The target is an aspartyl protease from Cyanobacteriota, and the sequence may be only one domain of it.

Target sequence: MIHGYFGDEGQLFFEVELISADGLNMPVDTLLDTGFTGFMAINKQDLDALNWEFISEQRMRTAQGIKIFDIYLGKVILDNQEYEIPVYAGDQLTEILLGSRWLEFLPLVVNFQAGILTLG

Starting binder, a nanobody (VHH) numbered sequentially along the chain: QVQLVESGGGLAKPGGSLRLSCVATGTISNIFLGGWYRQAPGKDRELVAEINEDGDTNYADSVKGRFTISRDDAKNAVYLQMSDLKSEDTAVYYCNIIDLGPPTPKISLGKYWGQGTRVTVSS

Backbone model:
Amino acid sequence: MIHGYFGDEGQLFFEVELISADGLNMPVDTLLDTGFTGFMAINKQDLDALNWEFISEQRMRTAQGIKIFDIYLGKVILDNQEYEIPVYAGDQLTEILLGSRWLEFLPLVVNFQAGILTLG
Amino acid sequence: QVQLVESGGGLAKPGGSLRLSCVATGTISNIFLGGWYRQAPGKDRELVAEINEDGDTNYADSVKGRFTISRDDAKNAVYLQMSDLKSEDTAVYYCNIIDLGPPTPKISLGKYWGQGTRVTVSS
């Protein structure tokens, strides 16, 4: 279980760690976005320090239509567990996105009145 | 231990057809991406075709309209139907599967390559 925090406009933020191909742990804030159906999306500029292996270029349906993403073999620590996941990289992202595919096996609890935000 | 068993290669004449098969042995949970690559002597390995978990396909320009990739998740298999074969299609063909493991106990990606199957197109 990890604890998140609410943004000023009601965003759901969680801190996770990215692990570079060289083994460097990099804590990052992520925005939970249930409109993104993958695991994680990042800006291509964020890849420079990670040296992750390129997998493929794929089209993905978004709220703004079909967009093209590069997919990388990424490594993430969430709740002290290592995960090897496909990470989508695009040009227009201002946040690192945590997608709804995590919710297939990690419960999300959101209670604005009680100030509770948890994942796992 | 996952192994990819490739079959269907061999000798073909120009204009002929071959069907390549790639069947994963062992535990595969979800083929996230299946693909066929080829390598001619003295050249780099190149993508021929790939198919993602939604069934979307991508083809090299040199094979569009002639080759068709497909998948059968019940058999953990990826296929390449090659039609209208040309001499430039002569290469060793490699299957690639990226397996996205089950969410429990934890997710991991497995990247697997076949040993290669030879396709020779000559008159």
């Amino acid at each position: 279980m990890i604890h998140g925090y609410f943004g000023d406009e009601g965003q759901l933020f969680f801190e996770v760690e990215l692990i570079s191909a060289d083994g460097l742990n990099m804590p990052v804030d992520t925005l939970l976005d249930t409109g993104f159906t993958g695991f994680m999306a990042i800006n291509k500029q964020d890849l420079d320090a990670l040296n992750w292996e390129f997998i493929s270029e794929q089209r993905m349906r978004t709220a703004q239509g079909i967009k093209i993403f590069d997919i990388y073999l990424g490594k993430v620590i969430l709740d002290n567990q290592e995960y090897e996941i496909p990470v989508y990289a695009g040009d227009q992202l201002t946040e690192i996105l945590l997608g709804s595919r995590w919710l297939e096996f990690l419960p999300l609890v959101v209670n604005f009145q009680a100030g509770i935000l948890t994942l796992g | 231990q996952v192994q990819l068993v490739e079959s269907g290669g061999g000798l073909a004449k120009p204009g002929g057809s071959l069907r390549l098969s790639c069947v994963a042995t062992g535990t595969i949970s979800n083929i996230f991406l299946g693909g066929w690559y080829r390598q001619a002597p003295g050249k780099d390995r190149e993508l021929v075709a790939e198919i993602n978990e939604d069934g979307d396909t991508n083809y090299a320009d040199s094979v569009k309209g002639r080759f068709t990739i497909s998948r059968d998740d019940a058999k953990n298999a990826v296929y390449l139907q090659m039609s209208d074969l040309k001499s430039e299609d002569t290469a060793v063909y490699y299957c690639n599967i990226i397996d996205l493991g089950p969410p429990t106990p934890k997710i991991s990606l497995g990247k697997y390559w076949g040993q290669g199957t030879r396709v020779t197109v000559s008159s």

All structures here are computer models, and every effect on binding is an estimate drawn from them that no experiment has yet tested.

Trial 1 made the substitutions L33F + I98K in the starting design. Binder Leu33, in CDR1, lightly touched target residues Ile55, Ser56 and Gln58. Binder Ile98, in CDR3, packed against Ile55, on a strand at the target's surface. The pair was predicted to diminish binding greatly, and the starting design remained the running best. The model was too uncertain to show where either new side chain would settle. A likely reason is that Lys98 brought a charge to a spot where two greasy isoleucines had met, though the larger Phe33 may also have contributed.

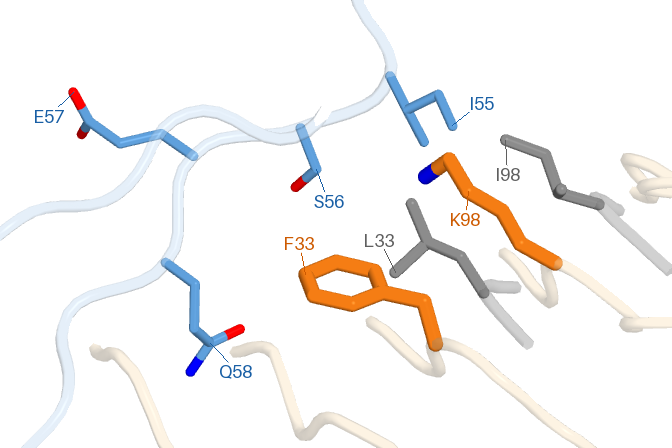
Close-up of L33F + I98K near target residues Ile55, Ser56, Glu57 and Gln58, with the old side chains in gray, the new ones in orange and the target's residues in blue. In every panel, a dashed line is a polar contact in that particular model; the text counts only contacts that most of the models share.

Trial 2 returned to the starting design and made F32D + L109I. Binder Phe32, in CDR1, packed on Ile71 and Pro86 of the target. Binder Leu109, late in CDR3, packed on Leu73, Ile85 and Pro86. Together the substitutions were predicted to weaken binding by a large margin, so the running best did not change. No reliable placement emerged for either residue. Asp32 would set a negative charge against a nonpolar patch, which probably hurt; what the milder change to Ile109 did cannot be separated here.

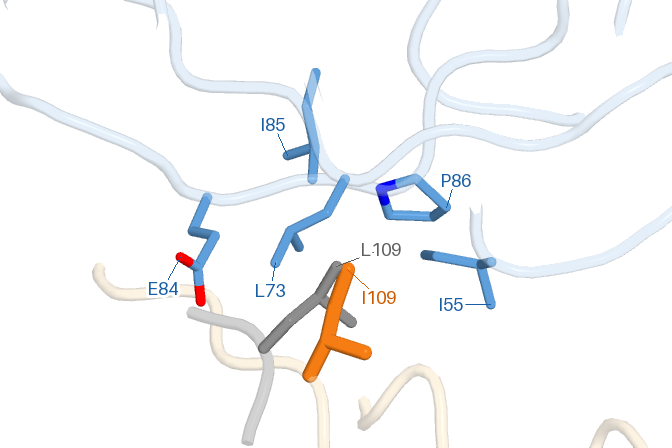
Close-up of L109I near target residues Ile55, Leu73, Glu84, Ile85 and Pro86.

Trial 3 made N58K + K106R, again in the starting design. Binder Asn58, in CDR2, had no lasting contact with the target, while Lys106, in CDR3, only grazed Gln81 and Glu82. This combination was predicted to boost binding, and it became the new running best. The side chain of Lys58 now hydrogen-bonded to the backbone of Glu57. Arg106 formed a salt bridge with Glu82, hydrogen-bonded to that residue's backbone and packed on Tyr83. Positively charged side chains plausibly suit this acidic edge of the target, but the trial does not show how the gain divided between the two.

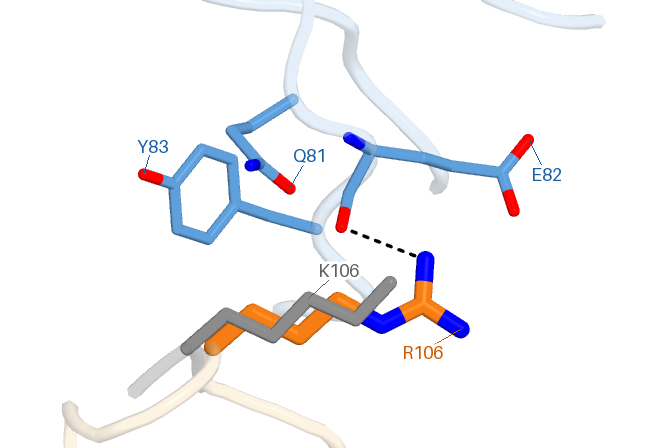
Close-up of K106R near target residues Gln81, Glu82 and Tyr83.

Trial 4 built on that design with I107R + L109R, both in CDR3. Binder Ile107 packed on Phe39, Tyr83 and Phe105 and shared a backbone-to-backbone hydrogen bond with Glu84. Leu109 packed on Leu73, Glu84, Ile85 and Pro86. The double substitution was predicted to cut binding severely, and the trial 3 design stayed the running best. Neither arginine could be placed with any confidence. The probable cause is that two large, charged side chains replaced nonpolar ones facing a largely nonpolar surface.

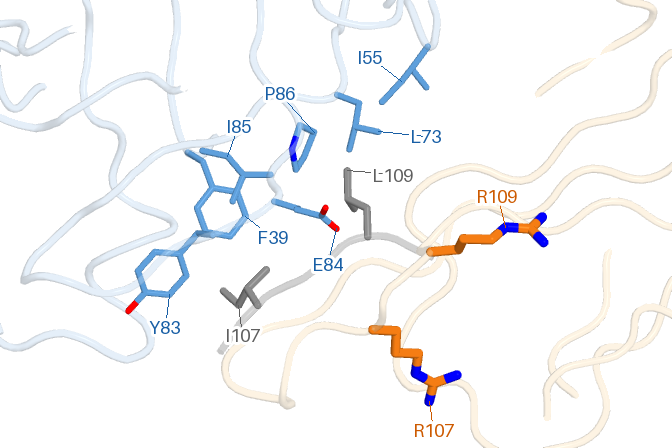
Close-up of I107R + L109R, laid onto the earlier design's pose, near target residues Phe39, Ile55, Leu73, Tyr83, Glu84, Ile85 and Pro86.

Trial 5 made N30Y + L33V in CDR1 of the running best. Binder Asn30 lightly touched Arg101, which lies on a target helix, and Leu33 made its slight contacts with Ile55, Ser56 and Gln58. Binding was predicted to diminish, and the running best was kept. Tyr30 still only brushed Arg101, and Val33 reached Gln58 alone, although binder Asn52 now packed on Gln58 as well. The smaller valine may have filled the space beside the target's strand less well, but the contacts do not settle which substitution mattered.

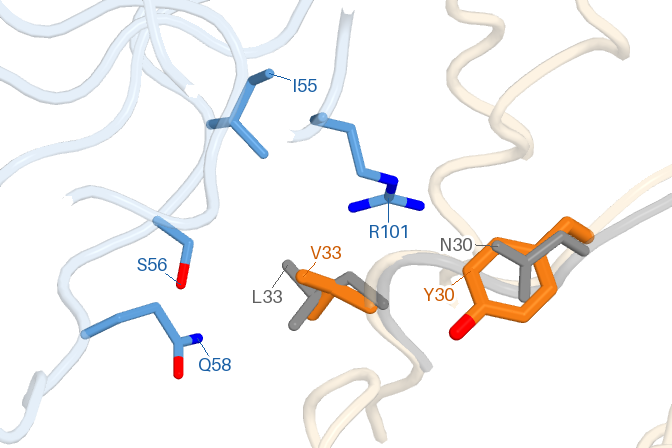
Close-up of N30Y + L33V near target residues Ile55, Ser56, Gln58 and Arg101.

Trial 6 made N30H + S108T in the running best from trial 3. Asn30 again had its faint contact with Arg101, and binder Ser108, in CDR3, packed on Glu84. The pair was predicted to improve binding, and the design carrying it became the running best. His30 and Thr108 touched the same target residues as their predecessors. The one new feature was a hydrogen bond from the backbone of neighboring Leu109 to Glu84. That bond may have helped, but the contacts offer only a partial explanation and do not separate the two substitutions.

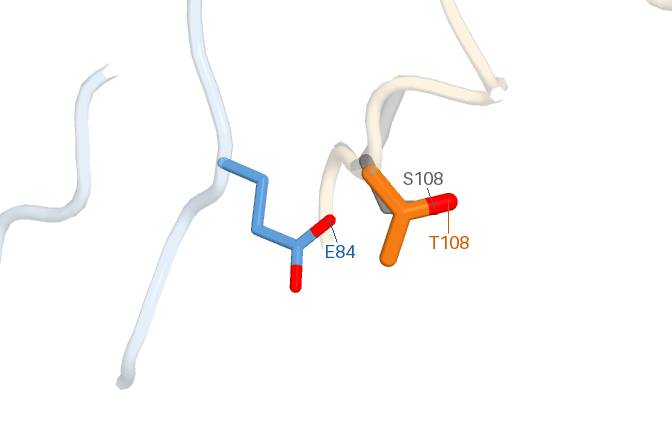
Close-up of S108T near target residue Glu84.

Trial 7 started from the trial 6 design and made P102V + P105G in CDR3. Binder Pro102 had no steady contact with the target, and Pro105 lightly touched Gln81. The result was a predicted loss of binding, leaving the running best in place. Val102 did pack on Phe105, and Ile107 gained a contact with target Trp102. Against that, Gly105 touched nothing steadily, Pro103 lost its packing on Phe105, and Arg106 lost both its packing on Gln81 and its salt bridge with Glu82. These losses around the altered prolines probably outweighed the gains.

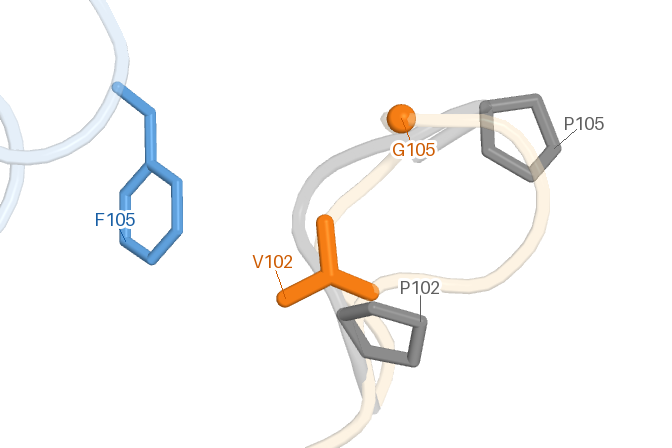
Close-up of P102V + P105G near target residue Phe105.

Trial 8 made T108Q + L109A in the running best. Binder Thr108 packed on Glu84, and Leu109 combined packing on Leu73, Glu84, Ile85 and Pro86 with its backbone hydrogen bond to Glu84. Predicted binding was essentially unchanged, and the running best was retained. Gln108 now only skimmed Glu84, while Ala109 kept just a backbone-to-backbone hydrogen bond with it. Arg106 exchanged its salt bridge with Glu82 for packing on that residue, Ile107 let go of Tyr83, and Leu100 gained packing on Pro86. The contacts do not clearly explain why so much lost packing cost so little.

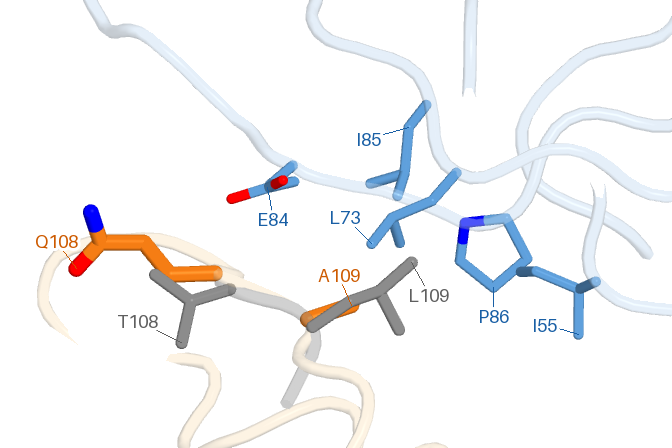
Close-up of T108Q + L109A near target residues Ile55, Leu73, Glu84, Ile85 and Pro86.

Trial 9 made P105G + K111R in the running best. Pro105 had its light contact with Gln81, and binder Lys111, at the end of CDR3, formed a salt bridge with Glu53 in a target loop. The two were predicted to diminish binding, so the running best carried on unchanged. Arg111 preserved the salt bridge, as expected of another positive side chain. Gly105 shifted to a faint contact with Tyr83, and Arg106 lost its packing on Gln81 and Tyr83 and its hydrogen bond to the backbone of Glu82. The weakened hold of Arg106 is the likelier source of the loss.

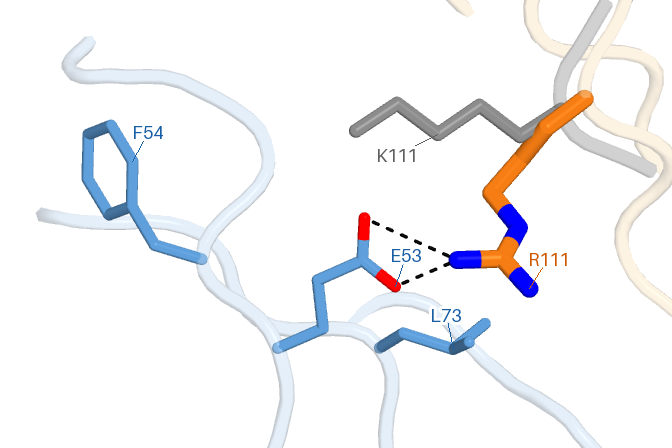
Close-up of K111R near target residues Glu53, Phe54 and Leu73.

Trial 10 made L100E + I107M, two CDR3 substitutions, in the running best. Binder Leu100 packed on Phe39, and Ile107 packed on Phe39, Tyr83 and Phe105 while its backbone paired with Glu84. Predicted binding fell, and the running best stood. Glu100 still packed on Phe39 and formed a salt bridge with Arg101, but binder Glu53 lost its own salt bridge with that arginine. Met107 kept the backbone pairing yet packed only on Phe39. Arg106 gave up its side-chain hydrogen bond to Glu82's backbone for a backbone-to-backbone one. A plausible reading is that the new charge merely replaced an existing pairing while nonpolar contact shrank.

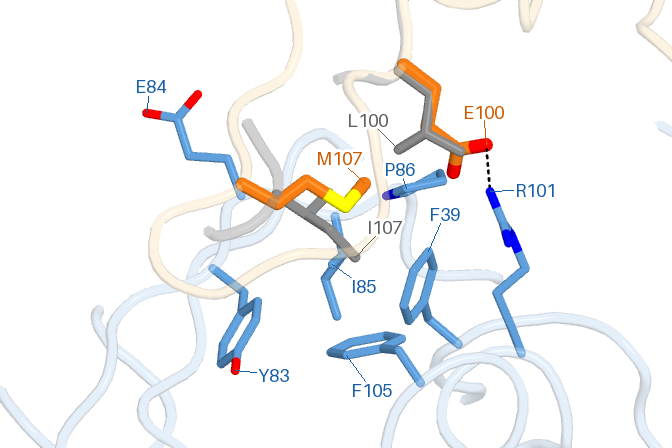
Close-up of L100E + I107M near target residues Phe39, Tyr83, Glu84, Ile85, Pro86, Arg101 and Phe105.

Trial 11 turned to CDR2 with N52D + E53Q, made in the running best. Binder Asn52 hydrogen-bonded to Gln58, and Glu53 formed a salt bridge with Arg101. Binding was predicted to drop sharply, and the running best was not replaced. Asp52 merely grazed Gln58, and Gln53 held Arg101 by a hydrogen bond alone. Losing the negative charge opposite Arg101 probably hurt, although the weaker contact at position 52 came with it.

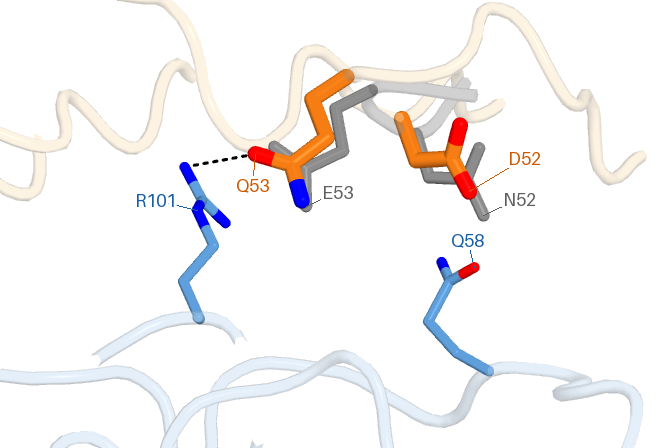
Close-up of N52D + E53Q near target residues Gln58 and Arg101.

Trial 12 made E53N + L109Y in the running best. Glu53 had its salt bridge with Arg101, and Leu109 had its nonpolar packing and backbone hydrogen bond to Glu84. The outcome was a large predicted loss of binding, and the running best held. The model could not position either new residue dependably. Asn53 lacks the charge to pair with Arg101, and Tyr109 is bulkier than the leucine it replaced; either could be responsible.

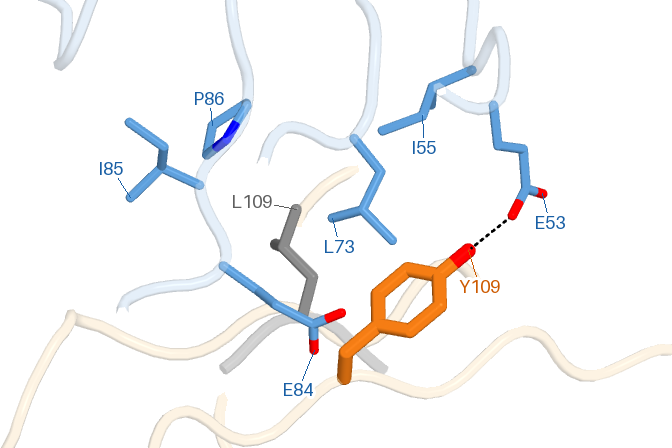
Close-up of L109Y near target residues Glu53, Ile55, Leu73, Glu84, Ile85 and Pro86.

Trial 13 made F32Y + E50Q in the running best. Phe32 packed on Ile71 and Pro86, and binder Glu50, in CDR2, hydrogen-bonded to Ser56 and Gln58. Together they were predicted to diminish binding, and the running best remained. Tyr32 kept Pro86 and gained a hydrogen bond to Tyr88, but no longer packed on Ile71. Gln50 kept its bond to Ser56 and lost the one to Gln58. That missing polar contact may account for the drop, though this trial cannot isolate it.

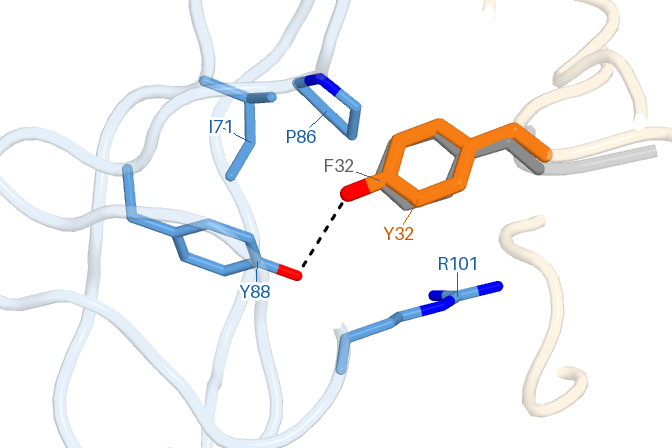
Close-up of F32Y near target residues Ile71, Pro86, Tyr88 and Arg101.

Trial 14 altered the same two positions of the running best with F32V + E50N. As before, Phe32 covered Ile71 and Pro86 while Glu50 hydrogen-bonded to Ser56 and Gln58. This version was predicted to diminish binding greatly, leaving the running best as it was. No trustworthy arrangement was found for Val32 or Asn50. Both are smaller than the residues they replaced, and Val32 is not aromatic, so lost reach and lost packing are both reasonable suspects.

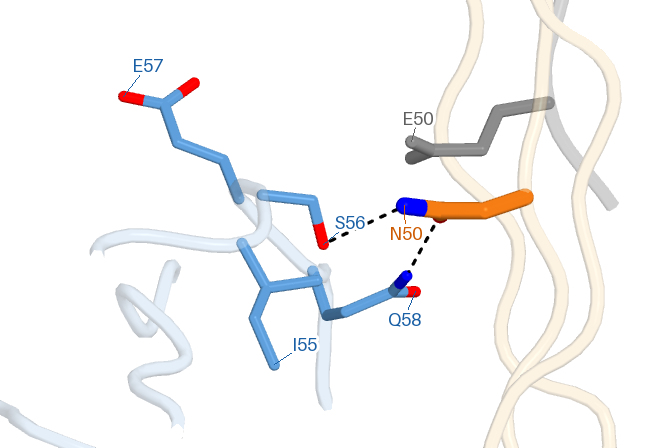
Close-up of E50N near target residues Ile55, Ser56, Glu57 and Gln58.

Trial 15 made E50S + K111N in the running best. Glu50 had its hydrogen bonds to Ser56 and Gln58, and Lys111 its salt bridge with Glu53. Binding was predicted to weaken, and the running best was carried forward. Ser50 kept only the bond to Gln58, and Asn111 replaced the salt bridge with a hydrogen bond to Glu53. Nearby, Lys58 traded its hydrogen bond to Glu57's backbone for a salt bridge with that residue. Shorter or uncharged side chains probably gripped these polar sites less firmly.

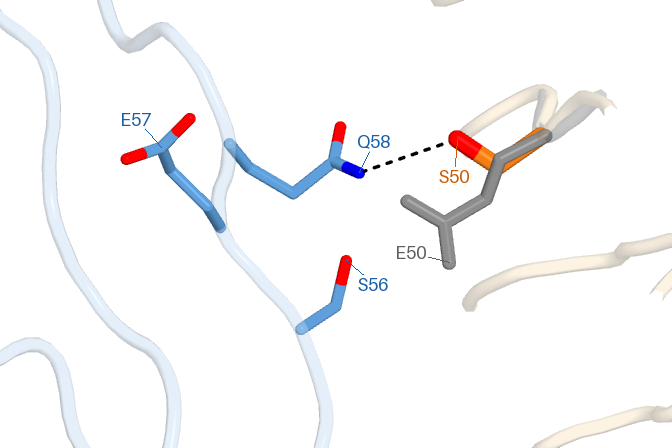
Close-up of E50S near target residues Ser56, Glu57 and Gln58.

Trial 16 made L33A + L109I in the running best. Leu33 lightly touched Ile55, Ser56 and Gln58, and Leu109 packed on Leu73, Glu84, Ile85 and Pro86 while its backbone hydrogen-bonded to Glu84. A large loss of binding was predicted, and the running best kept its place. Ile109 retained the packing but not the backbone bond, and Ala33 touched only Gln58. Asn52 lost its hydrogen bond to Gln58, Leu100 came off Phe39, and Lys58 again switched to a salt bridge with Glu57. The small Ala33 may have left a gap, but the damage was too widespread to assign to one substitution.

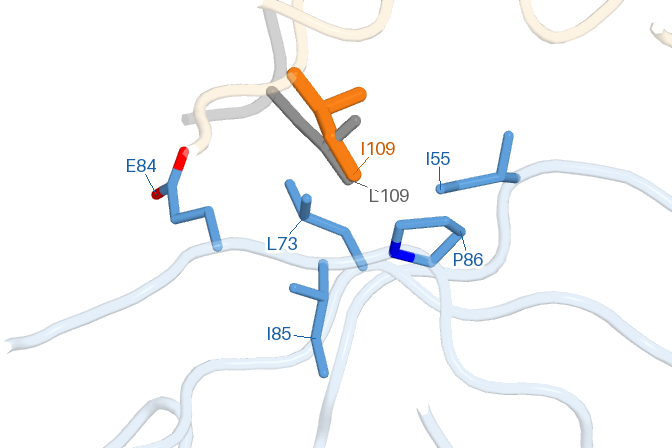
Close-up of L109I near target residues Ile55, Leu73, Glu84, Ile85 and Pro86.

Trial 17 made I28V + F32Y in CDR1 of the running best. Binder Ile28 had no steady contact with the target, and Phe32 packed on Ile71 and Pro86. Binding was predicted to stay about level, so the running best was not displaced. Val28 remained clear of the target. Tyr32 again exchanged packing on Ile71 for a hydrogen bond to Tyr88 while staying on Pro86. An aromatic ring that kept part of the packing and added a polar contact could explain the even result.

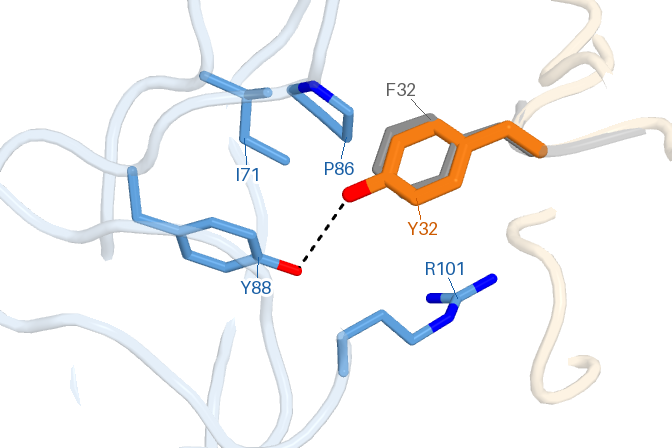
Close-up of F32Y near target residues Ile71, Pro86, Tyr88 and Arg101.

Trial 18 made E53Q + P103S in the running best. Glu53 formed its salt bridge with Arg101, and binder Pro103, in CDR3, packed on Phe105, on a target helix. The pair was predicted to reduce binding drastically, and the running best was unchanged. Ser103 still packed on Phe105, but Gln53 had no steady contact at all. Arg106 also lost its salt bridge with Glu82, and Leu109 its backbone bond to Glu84. The missing charge at position 53 is a likely contributor, though not an isolated one.

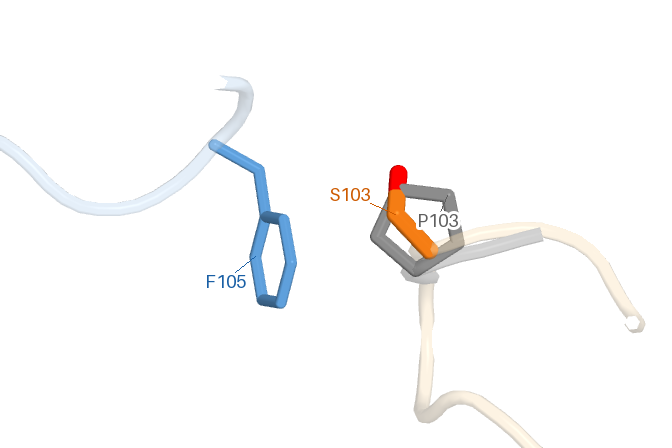
Close-up of P103S near target residue Phe105.

The overall best was the trial 6 design, which carries N30H + N58K + K106R + S108T and is predicted to bind far better than the starting design.

Final binder sequence: QVQLVESGGGLAKPGGSLRLSCVATGTISHIFLGGWYRQAPGKDRELVAEINEDGDTKYADSVKGRFTISRDDAKNAVYLQMSDLKSEDTAVYYCNIIDLGPPTPRITLGKYWGQGTRVTVSS

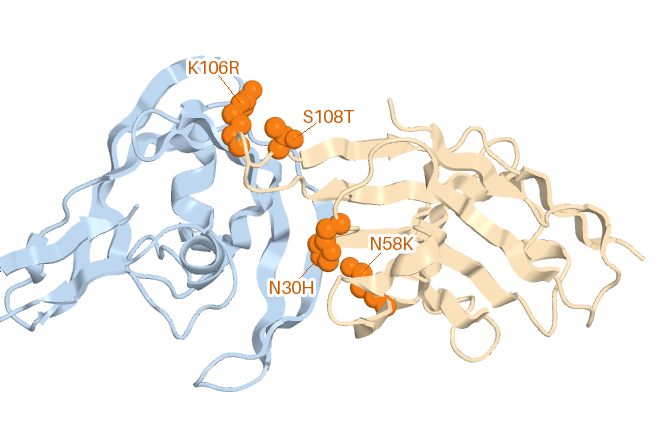
The whole final complex, with the target in pale blue, the binder in pale orange and the side chains that differ from the start shown as orange spheres.

The predictions favor a binder that sets nonpolar side chains against the target's greasy strands and places charges only where the target offers a partner. Phe32 covers Ile71 and Pro86; tyrosine looked tolerable there, while aspartate and valine appeared only in combinations with large predicted losses. Ile98, Leu100 and Ile107 serve Ile55, Phe39 and the Phe39, Tyr83 and Phe105 group, and are best kept nonpolar. Leu109 is less clear: alanine beside T108Q cost little, yet isoleucine, arginine and tyrosine all came with large losses. At Leu33, every replacement tried accompanied a loss.

Among the polar positions, Glu53 deserves the most protection. Every substitution there came with a large predicted loss, which fits a need for negative charge opposite Arg101. Glu50 is best kept for Ser56 and Gln58, and Asn52 for Gln58. A positive residue at 111 suits Glu53 of the target, and Lys58 and Arg106 suit the stretches around Glu57 and Glu82. Pro105 is better left alone, since glycine there twice accompanied weaker predicted binding and looser Arg106 contacts. Because substitutions were always made in pairs, these remain leanings rather than proofs; testing them singly would be the most useful next step.